Side-chain replacements in a minibinder against a Gordonia Xre family regulator

The target was a putative Xre family transcriptional regulator from Gordonia.

Target sequence: MPTPDPLPSDDELVRRMAHRRAFADVVRRAREARGLSQEALAERAEVSRPTIARIEGSTNTVTLDRLWALASALDTSATDLIRRTELLASSESGTG

Starting binder sequence: MPRPLTREELERVAERLVDVLDARGKLRGYRDSYEVSFRRIGNPSEIALRLGDRYIYVLVGPEVLPFIDDEDFYDDLAEEVEEQL

Folding the sequences together gives this model.
């Protein structure tokens, strides 16, 4: 009988949030650099306003399709968003 | 630091999420065997939905408060639950 996956520890949740926080910050900065509101970005990326808010609030996981849509909406590439995310997450984790 | 959602706010989110899941037919077969709990009240908070022998987890933080009455928000949360099914 398969058992459900164990609930994540508080430490595991904190680690997951570090990567989400970095991505959230990259998306927010790119959006602000283009003068877009969260609503405008949502329209361009064809997602709901709450989806953008949760991404920038670090509480939503981004699918690959959404990553591509966000990159296009922000006039950049998915590679660029991920690279910036990894750089930012790496610098933050180096302090901890 | 942003404050966590209150227990009352979390209960509202969970109740609305369950209503949307029910309307979408996702609680069919679990009607008397699903359960909602709050595994963590913090930044973010974690809602745990038990469906039979499965646990599905949703994170909510204070960024959702402007949307707490918006149907799109609950549709998004319901989709997140469905992806874990």
């Amino acid at each position: 009988m398969p058992t459900p996956d164990p609930l994540p520890s508080d430490d595991e949740l904190v680690r997951r949030m570090a990567h989400r926080r970095a991505f959230a910050d990259v998306v927010r900065r790119a959006r602000e650099a283009r003068g877009l509101s969260q609503e405008a970005l949502a329209e361009r990326a064809e997602v709901s306003r709450p989806t953008i808010a949760r991404i920038e609030g670090s509480t939503n996981t981004v699918t690959l399709d959404r990553l591509w849509a966000l990159a296009s909406a922000l006039d950049t590439s998915a590679t660029d968003l991920i690279r910036r995310t990894e750089l930012l997450a790496s610098s933050e984790s180096g302090t901890g | 630091m942003p404050r966590p959602l209150t227990r009352e706010e979390l209960e509202r989110v969970a109740e609305r999420l369950v209503d949307v899941l029910d309307a979408r037919g996702k609680l069919r077969g679990y009607r008397d065997s699903y359960e909602v709990s709050f595994r963590r009240i913090g930044n973010p908070s974690e809602i745990a939905l038990r469906l039979g022998d499965r646990y599905i987890y949703v994170l909510v933080g204070p960024e959702v408060l402007p949307f707490i009455d918006d149907e799109d928000f609950y549709d998004d949360l319901a989709e997140e639950v469905e992806e874990q099914l």

All structures and outcomes described here were computed from predicted models of the binding interface, and none was measured.

The first variant modified the binder through D76V, and its predicted affinity held steady. On the binder's second helix, D76 had hydrogen-bonded to target S48 and T51, whereas valine only grazed that surface. Elsewhere, binder V64 lost contact with target R54, but binder E63 and L77 engaged that arginine and binder L59 reached target M17. Those gains may have offset the missing hydrogen bonds. The starting design remained the running best.

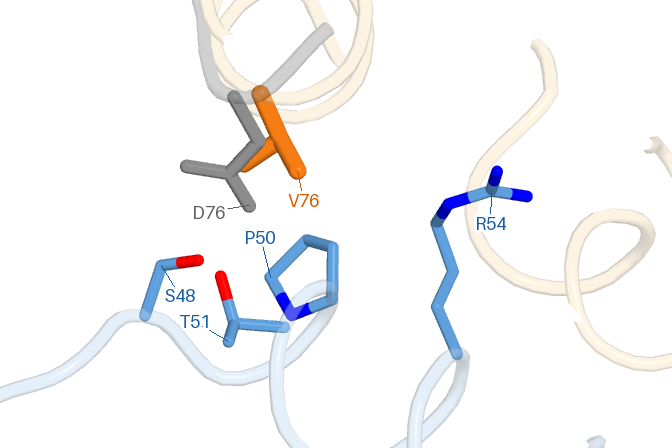
D76V is shown beside target S48, P50, T51 and R54, with the old side chain gray, the new one orange and the target's residues blue. Throughout, dashed lines are the polar contacts of just the one model drawn; the text follows the consensus of the predictions, so the two can differ.

Introduced together, P44F+E83R improved predicted binding. On the binder's second strand, proline had rested against target M17 and T59, and phenylalanine lay against M17, a good partner for an aromatic ring. On the second helix, arginine settled against target T63, which the glutamate had scarcely reached. Binder I41 also met target L13, and binder D76 gained a salt bridge to target R66. Neither replacement could be credited alone, and both were carried forward in the new running best.

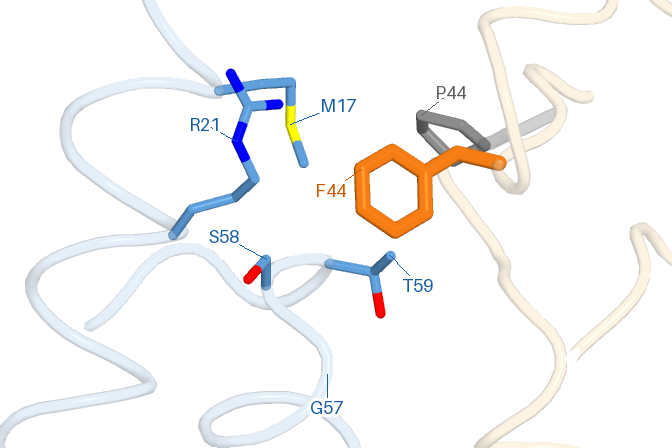
P44F is shown with target M17, R21, G57, S58 and T59.

For R39N, the result was poorer predicted binding. From the binder's first strand, R39 had hydrogen-bonded to the backbone of target P8 and paired with target D10. Asparagine, shorter and uncharged, held no lasting contact. Binder A48, Y55 and Y57 also lost contacts with target L7 and P8, suggesting that the arginine helped hold this target loop against the binder's sheet.

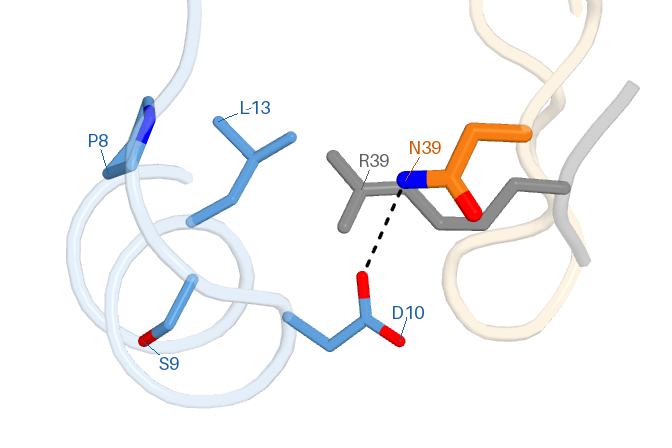
R39N is shown with target P8, S9, D10 and L13.

Against the target, E80D made for a worse binder in the prediction. The second-helix glutamate had formed a salt bridge with target R54, and aspartate kept it while adding one to target R66. However, binder A48 came away from target L7, and binder Y57 lost both its contact with target P8 and its hydrogen bond to target R16. The shorter acid may have reached its partners at a cost to the fit elsewhere.

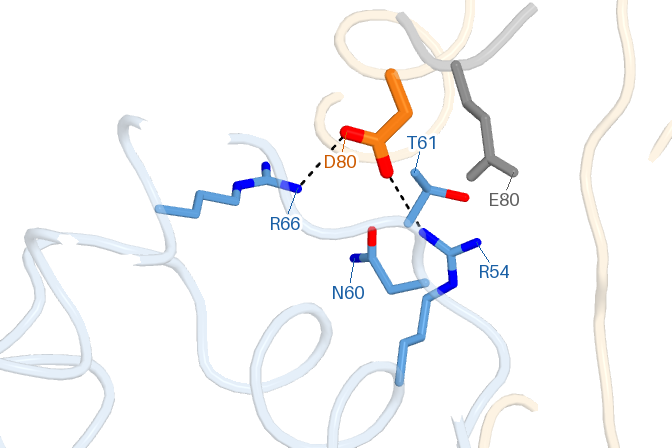
E80D is shown with target R54, N60, T61 and R66.

With L59D+E63D, the binder's predicted affinity fell sharply. L59, on the third strand, had nestled against target L13 and T59, with a backbone hydrogen bond to target R54. E63, in the following loop, had lain along target A53, R54 and G57 and hydrogen-bonded to target T59. The variant could not be placed reliably on the target. Putting a charge beside the target's leucine was a plausible cause, but the shortened loop residue could also have contributed.

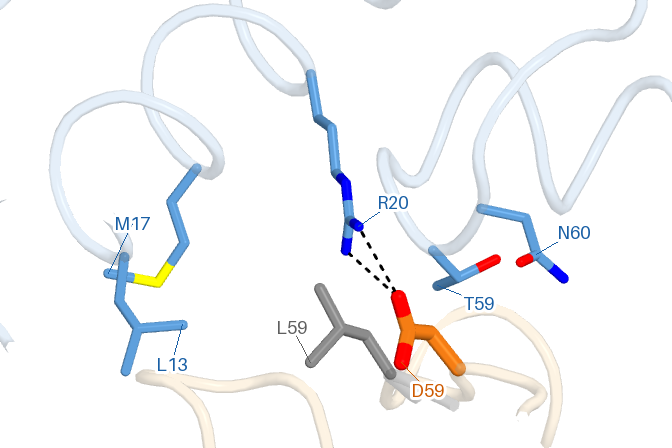
L59D is shown with target L13, M17, R20, T59 and N60.

Introduced into the running best, D76E was neutral for predicted binding and was not kept. Like aspartate, glutamate hydrogen-bonded to target T51 and formed a salt bridge with target R66. This site apparently had room for an extra methylene while the carboxylate did the same job.

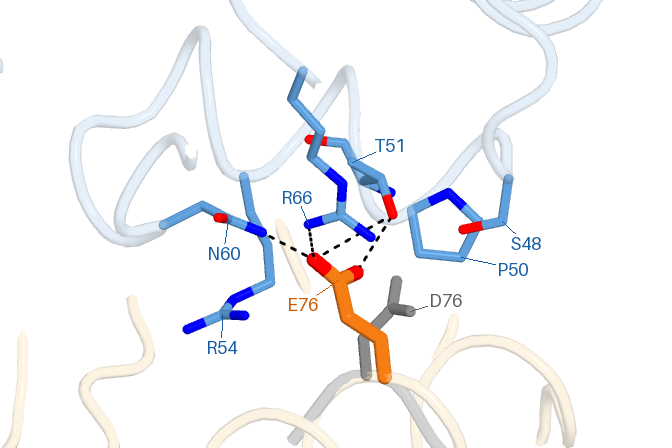
D76E is shown with target S48, P50, T51, R54, N60 and R66.

The upshot of L77T was weaker computed binding. Both leucine and threonine made only glancing contact with target R54, so the local contacts did not explain the result. Farther away, binder A48, Y55 and Y57 lost their grip on target L7 and P8. A beta-branched residue may have suited the binder's second helix less well.

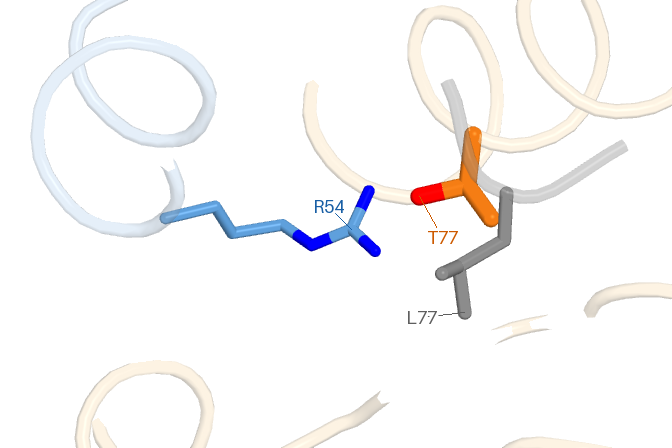
L77T is shown with target R54.

L59Y gave a binder that was expected to hold the target less well. Tyrosine preserved the third strand's backbone hydrogen bond to target R54 but gave up leucine's close fit against target L13 and T59. The sheet's contacts through binder A48, Y55 and Y57 to target L7 and P8 went too. The larger, rigid ring probably fitted poorly where leucine had sat.

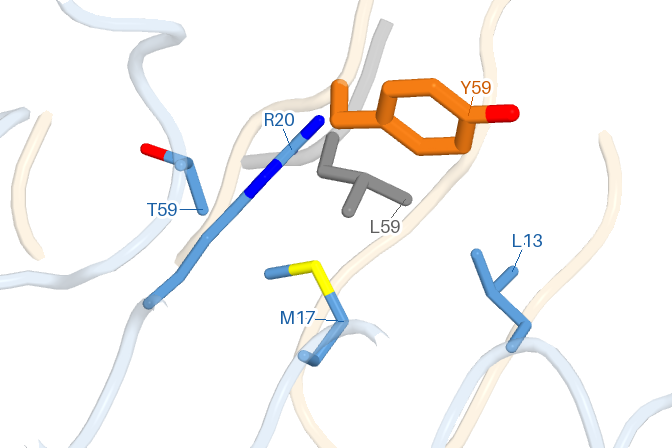
L59Y is shown with target L13, M17, R20 and T59.

When the binder was modified through D76L, its predicted affinity dropped steeply, and no dependable model of the complex emerged. Leucine could supply neither aspartate's hydrogen bond to target T51 nor its salt bridge to target R66. Losing polarity was not the whole explanation, since valine had been tolerated. Valine was smaller, though, and had been tried in the starting design, where the R66 bridge had not formed, so either size or background might have mattered.

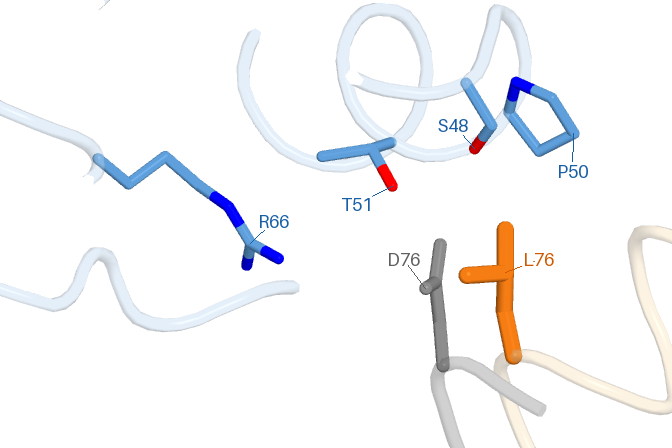
D76L is shown with target S48, P50, T51 and R66.

Brought in as a pair, L59A+E79D was a setback for modelled binding. Alanine on the third strand retained the backbone hydrogen bond to target R54 and the contact with target T59, but no longer reached target L13. On the second helix, aspartate lost glutamate's faint contact with target R66. The binder's sheet again shed contacts with target L7 and P8. The result was consistent with a preference for leucine at binder position 59, although the two effects could not be separated.

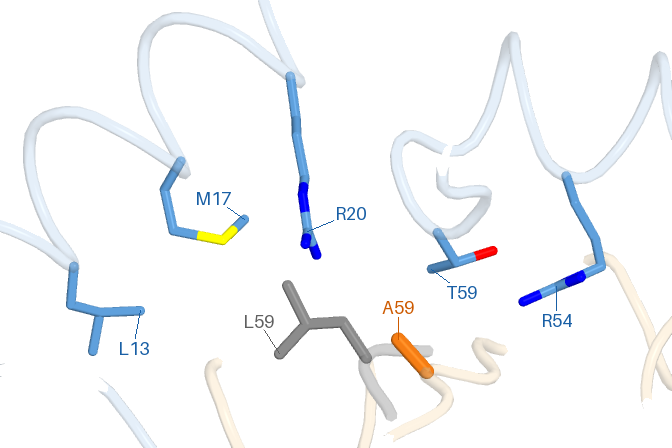
L59A is shown with target L13, M17, R20, R54 and T59.

On balance, L77Q left predicted binding about where it was. Where leucine had only brushed target R54, glutamine hydrogen-bonded to the backbone of target T59, and the binder shifted on the target. Binder N43 and E63 engaged target R21, and binder F44 met target V14. In exchange, binder A48 and Y57 left target L7, and binder L59 lost its backbone bond to target R54. This looked like an even trade between arrangements, and the running best stayed as it was.

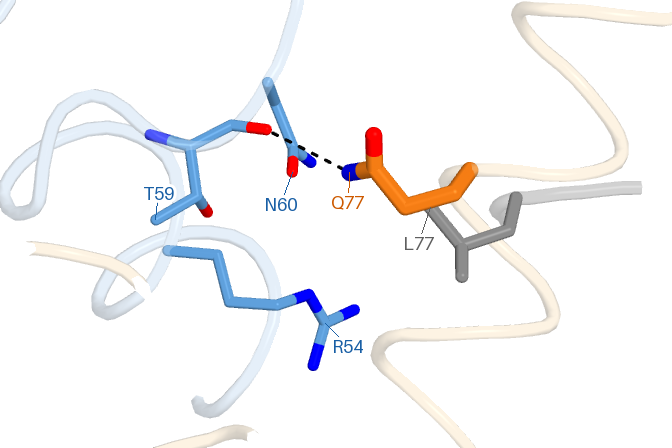
L77Q is shown with target R54, T59 and N60.

Against this target, Y55W+G61V made for a far worse predicted binder, with no trustworthy bound arrangement. Y55, on the third strand, had leaned on target L7, while G61, in the loop beyond, had lightly touched target T59. Tryptophan might have crowded the target's loop, or valine might have strained a binder turn that needed glycine, but neither was tested alone.

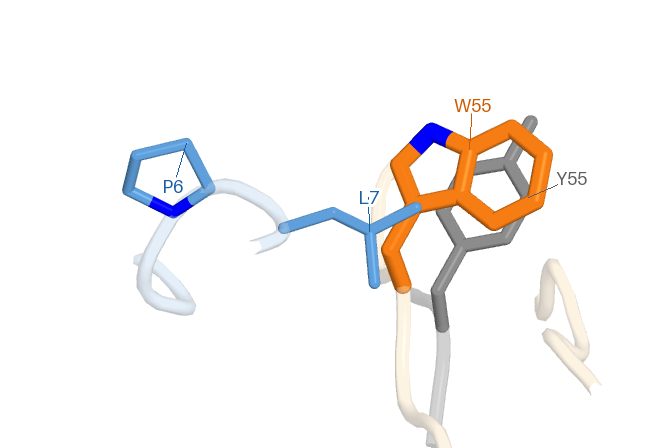
Y55W is shown with target P6 and L7.

With E80Y in the second helix, the binder's computed affinity fell a long way. The replacement removed the carboxylate that had paired with target R54, and the resulting complex was too uncertain to interpret. Taken with E80D, this suggested that the position needed both a negative charge and the reach of glutamate.

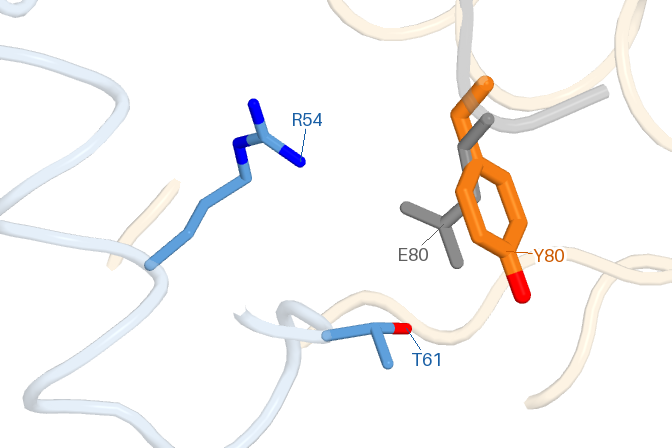
E80Y is shown with target R54 and T61.

Placed in the binder's loop, E63K was a large setback for predicted binding. Glutamate had fitted against target A53, R54 and G57 and hydrogen-bonded to target T59, while the lysine variant found no convincing placement. A positive charge so near the target's R54 was probably unfavorable, as was the loss of a hydrogen-bond acceptor.

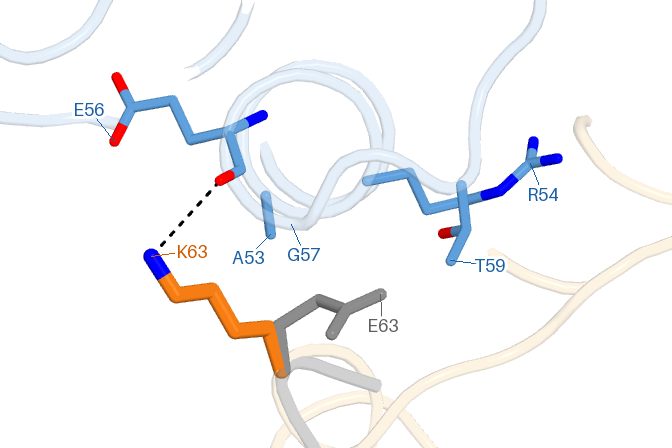
E63K is shown with target A53, R54, E56, G57 and T59.

The net effect of D76N was poorer modelled binding. Asparagine kept the hydrogen bond to target T51 and added one to target R54, but lost the salt bridge to target R66. Because it was nearly the same shape as aspartate, charge seemed to matter in this background. That agreed with the tolerance of glutamate and the cost of leucine, while the valine variant had had no such bridge to lose.

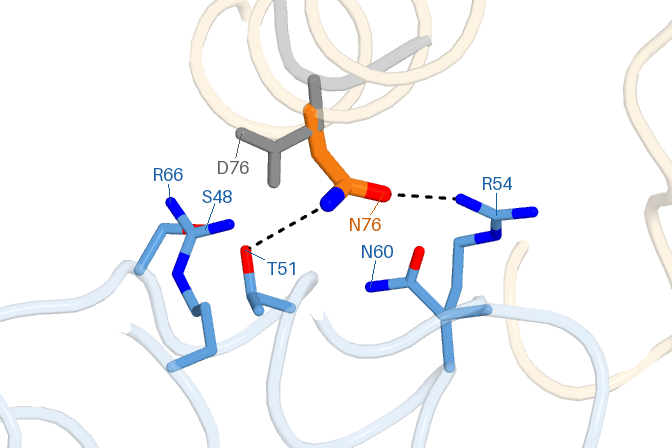
D76N is shown with target S48, T51, R54, N60 and R66.

I56V made for a better binder in the prediction and joined the running best. Isoleucine and valine at this third-strand position each had only marginal contact with target L7, so the contacts offered no explanation. Removing a methyl group while keeping a strand-favoring side chain may have eased the binder's own packing.

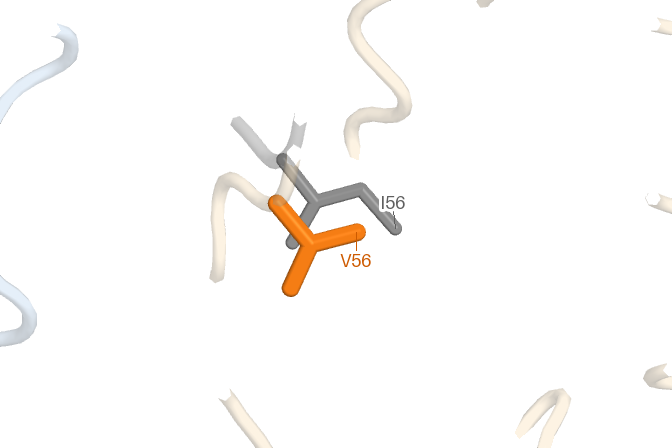
I56V is shown with no target residue close enough to be drawn.

When the binder was altered through F73L, its predicted affinity rose. Phenylalanine on the second helix had covered target P50 and R54, and leucine kept only the contact with P50. Nearby, binder D72 closed onto target P50 and binder D76 onto target T51. The smaller hydrophobic side chain perhaps let the helix sit more snugly, and it was carried forward.

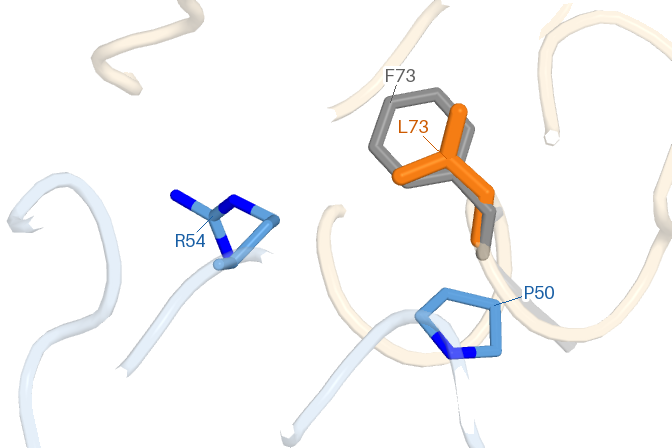
F73L is shown with target P50 and R54.

Introduced into this updated running best, R39F was a severe setback for predicted binding. Phenylalanine made no persistent contact in place of arginine's hydrogen bond to the backbone of target P8 and salt bridge to target D10. Binder A48 and Y57 also lost target L7, and Y57 lost target P8. As with asparagine, the loss seemed to loosen the target's loop, and bulk alone did not substitute for arginine.

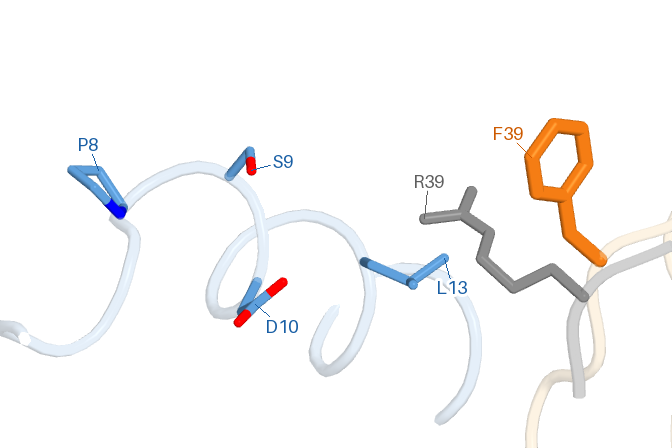
R39F is shown with target P8, S9, D10 and L13.

The best design overall carried P44F+I56V+F73L+E83R. It was predicted to bind far better than the start, and its interface was modelled with confidence.

Final binder sequence: MPRPLTREELERVAERLVDVLDARGKLRGYRDSYEVSFRRIGNFSEIALRLGDRYVYVLVGPEVLPFIDDEDLYDDLAEEVERQL

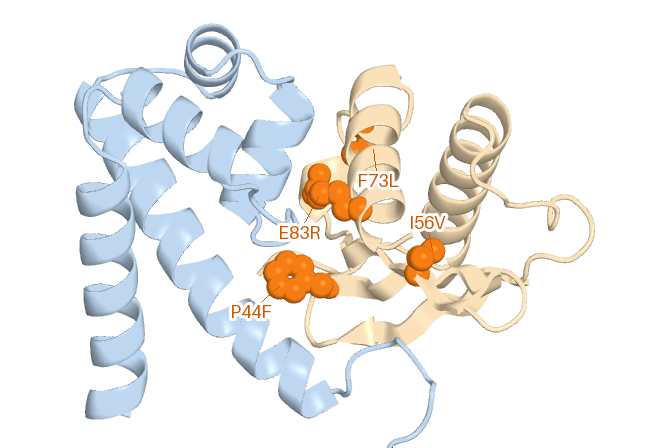
The whole final complex is shown with the target pale blue, the binder pale orange and the side chains that differ from the start as orange spheres.

The predictions favored a binder whose sheet held the target's N-terminal loop and the hydrophobic face of the adjoining helix. Binder R39 supplied a long, positive side chain for target P8 and D10, while binder A48, Y55 and Y57 gathered around target L7. Binder I41 and L59 covered target L13, and binder F44 covered target M17. Leucine fared best at binder position 59, and valine was preferred to isoleucine at 56. The benefit of binder F44 was seen only together with R83, which lay against target T63.

Around target R54 and R66, the predictions favored acids on the binder: glutamate at 63 and 80, and aspartate or glutamate at 76. Beside target P50, they preferred leucine to phenylalanine at binder position 73. The binder changes they argued against were asparagine or phenylalanine at 39, tyrosine at 59, a positive charge at 63, threonine at 77, a shorter or aromatic side chain at 80, and loss of the charge at 76 once it was paired with target R66.